User: A glutamate sits in a strand at this site on a bacterial glutaredoxin domain-containing protein, among other acidic and hydrophobic residues. How does my nanobody meet it?

Target: MEPQNIRLFVKTGCGWCDAAEEWLAEHDIKYATINVSHDAKSFREMQELSGQTRAPVIEIDGEILADFGPEELEEFWQELTGGK

Starting nanobody: EVQLVESGGGLVQPGGSLRLSCAASGFSDEFLAVIGWVRRAPGKGEELVAYLRTPLGTTWYADSVKGRFTISADISKNTAYLQMNSLRVEDTAVYYCARLVRGRGLDWSANYWGQGTLVTVSS

In silico complex, binder last:
Amino acid sequence: MEPQNIRLFVKTGCGWCDAAEEWLAEHDIKYATINVSHDAKSFREMQELSGQTRAPVIEIDGEILADFGPEELEEFWQELTGGK
Amino acid sequence: EVQLVESGGGLVQPGGSLRLSCAASGFSDEFLAVIGWVRRAPGKGEELVAYLRTPLGTTWYADSVKGRFTISADISKNTAYLQMNSLRVEDTAVYYCARLVRGRGLDWSANYWGQGTLVTVSS
């Protein structure tokens, strides 16, 4: 089953965040971007979901990946989608 | 405030059964997206026993408990369960409910823990 609810928490000027968005765009994946640099509520949510203050954090249908690069994101996606 | 509260531990004889519960509160999204049970036996480190990925409906069990333990959830009650059957002395441990996230190298990491509930299996 293809994931339906994808949120990516990012910070302004974050290179790893840019890499994550590039990966998602390359794979034609729809997602919501949440920039936490200017929104204390969103920053707190990112911290609560991930247990950390670093971006990026991605939520895919409720499952959280933190502290990641494109390689981890690809493996996570394949795990959630069964390799699709 | 996110909280996980375990219950259901106790003293049981080998071969017996217990059902552990994990009540969760304070989550703002899908409550128990990945919920796991971790145990800590005397003199040993932590062992991930089971987890449930609620969006996928998939479960995982450590080899040491496979076939004997069953993890489940009642989303309407924000509660996860661990049914433990055919208990053995080596299952004696403090059992913790944990919300799991993926981190570097795709290792599981718990970002929220309960207080733990003691399970003692002895004759």

Advisor: That glutamate, target E63, touches binder A33 and V34 and forms a salt bridge with binder R53. Beside it, CDR3 hydrogen-bonds to the strand's backbone. Numbering is sequential along each chain, with no antibody scheme. All structures here are modelled, and the effects on binding are predicted from them rather than measured. Each design adds substitutions to the best binder so far, the template.

User: I'm worried R102→I + Y112→I might wreck binding. Should I be?

Advisor: Yes, binding is predicted to worsen. In CDR3, R102 pairs backbones with target I64 and A66, rests against L65 and F76, and forms a salt bridge with E79. Binder Y112 hydrogen-bonds to the backbone of target E48. The variant has no reliable pose, but isoleucine offers neither charge nor side-chain hydrogen bonds.

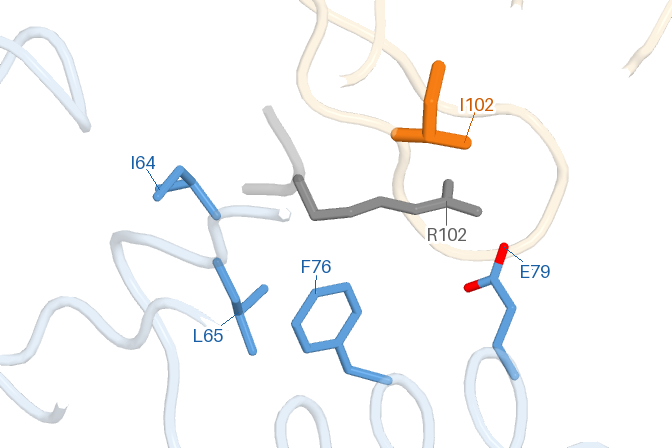
R102→I is overlaid on the template's pose near target I64, L65, F76 and E79, with the old side chain gray, the new orange and target residues blue. These views use one predicted model apiece and draw its polar contacts as dashes; the discussion ignores those that don't recur across predictions.

User: Give a verdict on D29→Y + Y112→N: tighter, looser, or the same?

Advisor: Looser, by prediction. D29 in CDR1 has no lasting contact, so suspicion falls on losing the tyrosine against target E48. The variant's placement is too uncertain to confirm that.

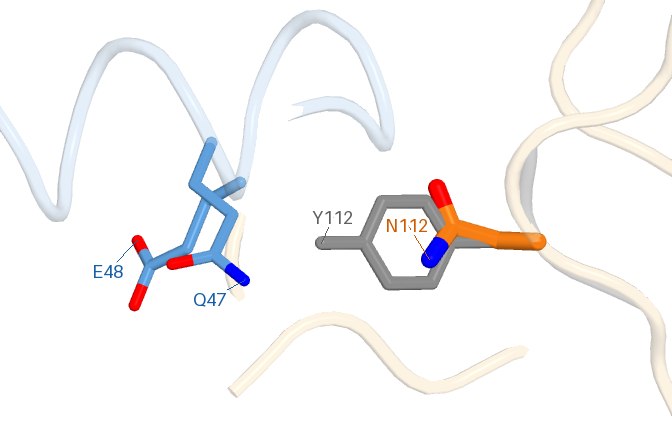
Y112→N is overlaid near target Q47 and E48.

User: Is D29→R + R102→T an improvement or a regression?

Advisor: A predicted regression. No dependable pose emerges. Threonine is short and neutral, so it probably forfeits the arginine's reach to target F76 and E79, though position 29 may contribute.

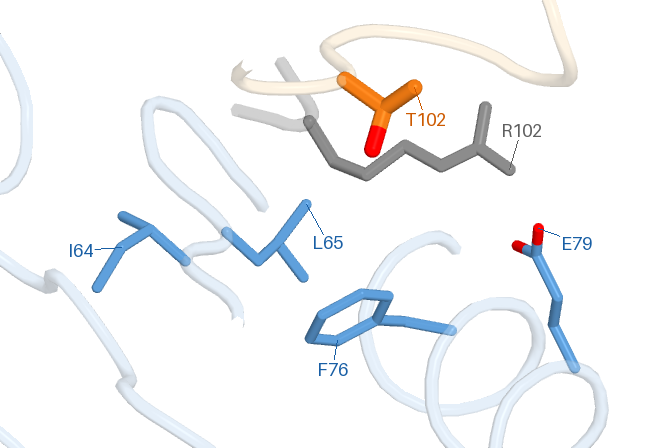
R102→T is overlaid near target I64, L65, F76 and E79.

User: What happens to binding with G103→L + L106→G?

Advisor: It is predicted to improve greatly, and this becomes the template. In CDR3, position 103 still only grazes target L65 and A66, while 106 gives up its packing against target E72 and E75. Binder R104 gains a hydrogen bond to the backbone of target D67. Removing a greasy side chain from acidic surroundings may let the loop settle, but neither substitution is tested alone.

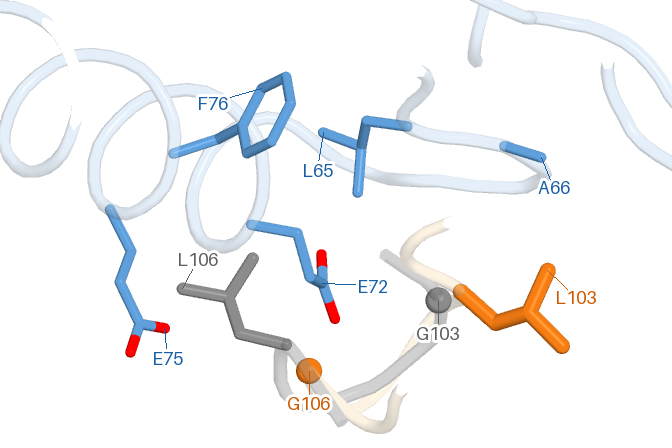
G103→L + L106→G is shown with target L65, A66, E72, E75 and F76.

User: Should I worry about V34→P + N111→R?

Advisor: Yes, predicted binding is far worse. V34 in CDR1 leans on target E63, and N111 in CDR3 hydrogen-bonds to the backbone of target E48 and L49. Proline may distort the binder, and arginine may be too long for those bonds, but there is no trustworthy pose to check.

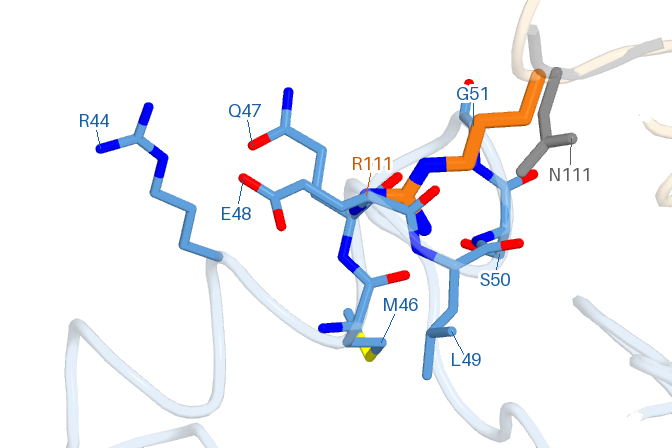
N111→R is overlaid near target E48, L49 and S50.

User: Your verdict on P55→G + L103→V: tighter, looser, or the same?

Advisor: Tighter, as modelled, so both carry forward. Position 55 in CDR2 loses its contact with target E63, and V103 skims target L65 and A66 as leucine does. Binder R104 also comes near the like-charged target R54. These contacts don't explain the gain.

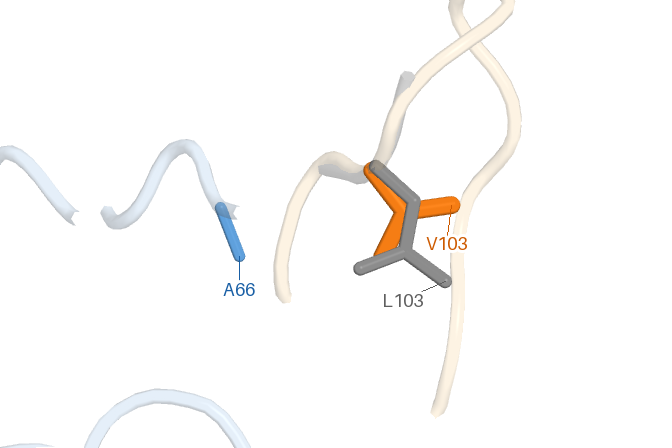
L103→V is shown beside target A66.

User: Does L56→F + V101→T improve on the template or regress?

Advisor: It regresses sharply in the prediction. L56 in CDR2 lies against target L80, and V101 in CDR3 against target S50 and I64. The variant cannot be placed reliably. A bulkier ring or a hydroxyl beside isoleucine could each upset that packing.

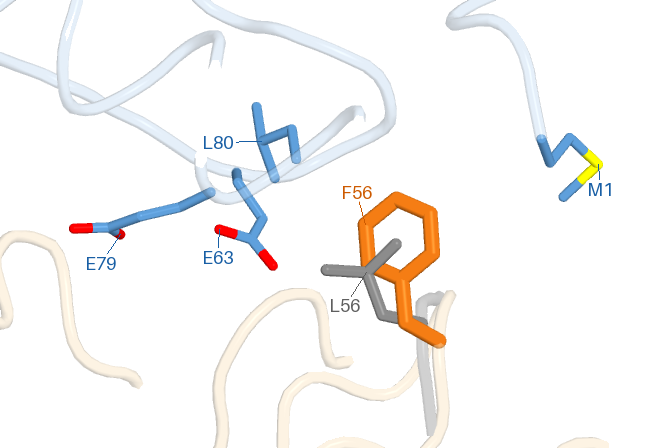
L56→F is overlaid near target M1, E63, E79 and L80.

User: What happens if we go with A33→L + L56→F?

Advisor: Predicted binding gets much weaker. Binder F56 keeps target L80 and adds M1, while position 33 in CDR1 still just brushes target G62. The contacts don't account for the drop. Both designs with F56 fare badly, which casts doubt on the ring without isolating it.

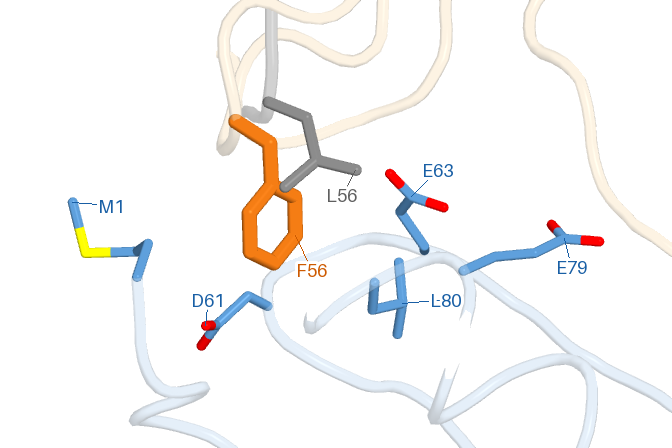
L56→F is shown with target M1, D61, E63, E79 and L80.

User: Could R53→N + R104→Y wreck binding?

Advisor: Yes, it is expected to worsen greatly. R53 in CDR2 forms salt bridges with target E63 and E79, and R104 in CDR3 with target D67. The new pose is unresolved, but neutral replacements cannot supply that charge pairing.

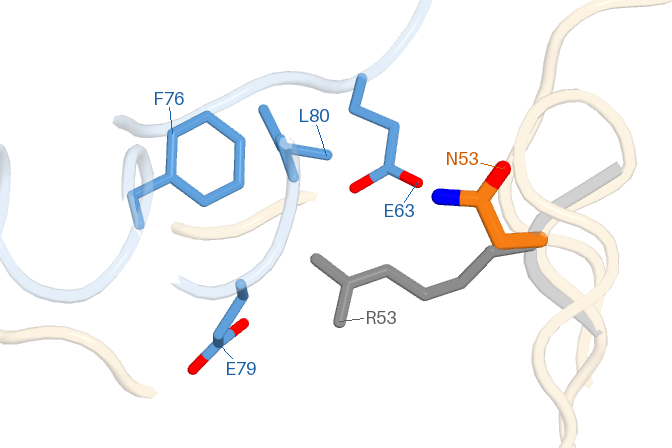
R53→N is overlaid near target E63, F76, E79 and L80.

User: Tighter, looser, or the same for L32→F + A33→P?

Advisor: Looser, the prediction says. In CDR1, position 32 loses its contact with target D61, while P33 settles against target G62 and E63. The lost contact or proline's backbone constraint may outweigh the new packing.

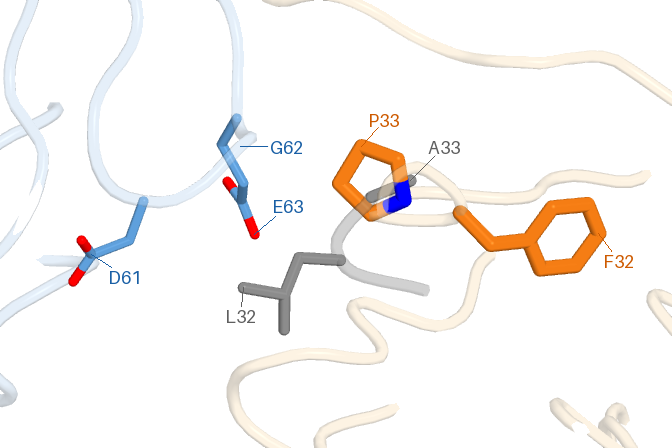
L32→F + A33→P is shown with target D61, G62 and E63.

User: Is R53→E + R104→L a step forward or back?

Advisor: A large step back in predicted binding. The arginines that pair with target E63, E79 and D67 are gone, and no convincing pose remains. Glutamate probably adds repulsion on this acidic surface.

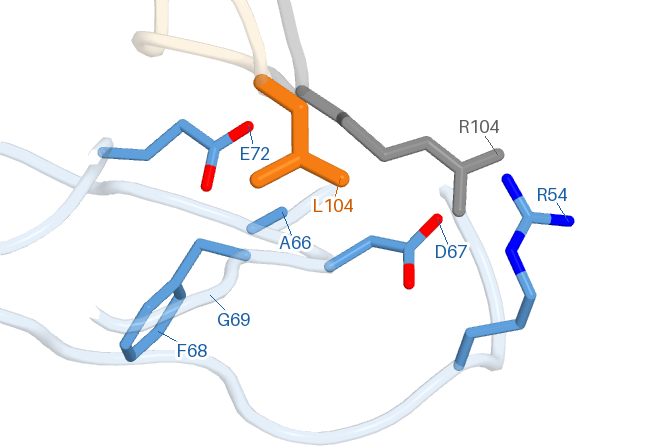
R104→L is overlaid near target R54, D67 and E72.

User: What does G55→N + S109→A do to binding?

Advisor: Nothing much, by prediction, so the template stays. Binder N55 adds a hydrogen bond to the backbone of target D61, and binder position 109 has no persistent contact either way. The new bond may merely replace one with water.

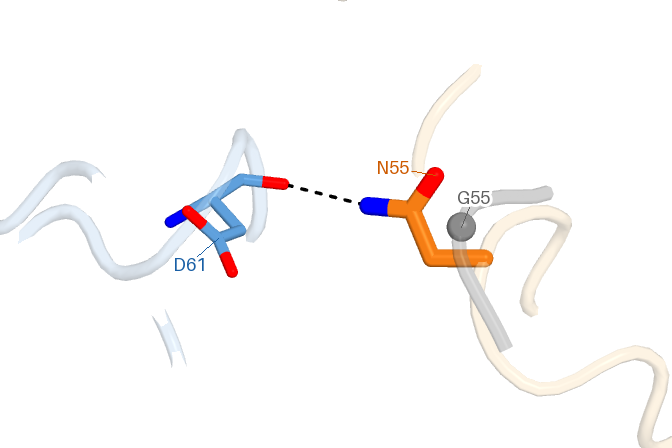
G55→N is shown beside target D61.

User: I'm uneasy about L32→Q + V103→W. Should I be?

Advisor: Yes, computed binding falls steeply. Binder position 32 trades packing against target D61 for a faint touch on target R54, W103 only grazes target S50 and A66, and the pose shifts. Tryptophan's bulk may displace the binder, though glutamine could share the blame.

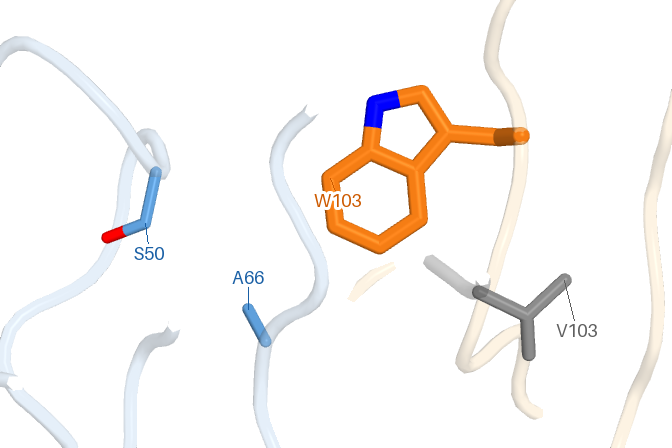
V103→W is shown near target S50 and A66, with the old binder laid onto the new pose.

User: Give a verdict on V34→H + R104→N.

Advisor: Much looser, as predicted. Asparagine cannot keep the salt bridge to target D67, and histidine may fit poorly where valine meets target E63. With no settled pose, either could be responsible.

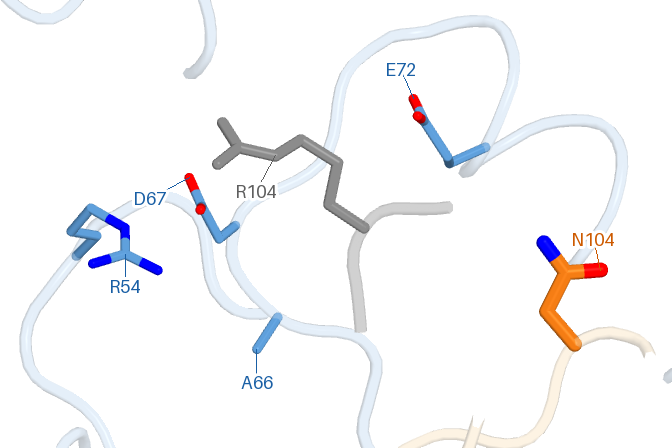
R104→N is overlaid near target R54, A66, D67 and E72.

User: Is L56→N an improvement or a regression?

Advisor: A regression in modelled binding. Leucine sits against target L80, whereas asparagine hardly reaches it. As a lone substitution, this suggests the hydrophobic contact matters.

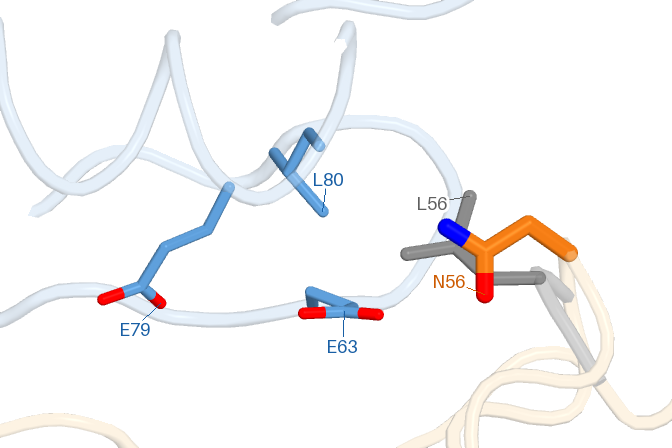
L56→N is shown with target E63, E79 and L80.

User: What happens to binding with L32→R?

Advisor: It is predicted to improve, making this the template. Leucine's packing against target D61 gives way to light contact with D61 and G62. No salt bridge appears, so the gain may come from longer-range attraction to the acidic surface.

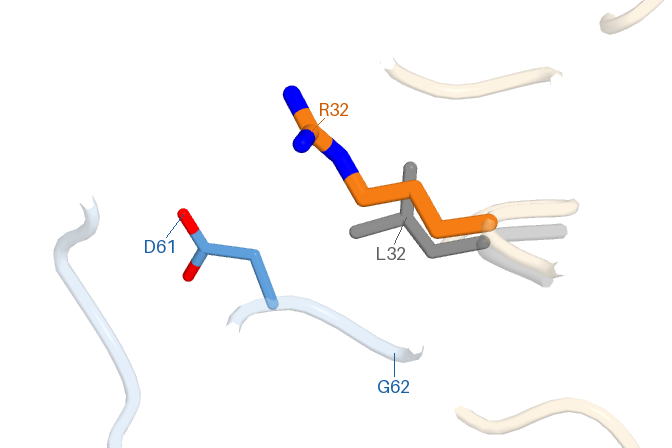
L32→R is shown beside target D61 and G62.

User: Which design comes out best overall?

Advisor: The one carrying L32→R + P55→G + G103→V + L106→G, which is predicted to bind far better than the start and has a confidently modelled interface.

Its sequence: EVQLVESGGGLVQPGGSLRLSCAASGFSDEFRAVIGWVRRAPGKGEELVAYLRTGLGTTWYADSVKGRFTISADISKNTAYLQMNSLRVEDTAVYYCARLVRVRGGDWSANYWGQGTLVTVSS

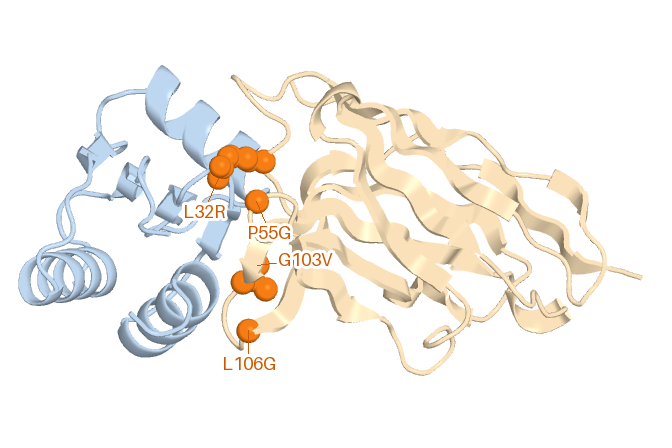
The final complex shows the target in pale blue and the binder in pale orange, with side chains that differ from the start as orange spheres.

User: What does this target want from a binder?

Advisor: The predictions favor arginines facing its acids: binder R53 at target E63 and E79, R102 at target E79, and R104 at target D67. R102 also pairs its backbone with the target strand. They favor modest aliphatic side chains for packing: binder V34 on target E63, L56 on target L80, and V101 on target S50 and I64. Binder N111 and Y112 supply hydrogen bonds to the target backbone around E48.

Around that core, they favor arginine at binder position 32, glycine or asparagine at 55, valine or leucine at 103, and glycine at 106. They argue against removing the interface arginines, replacing Y112, putting asparagine at 56, proline at 33 or 34, or large rings at 56 or 103. Only L56→N and L32→R are tested alone, so the other preferences rest on paired substitutions and modelled contacts.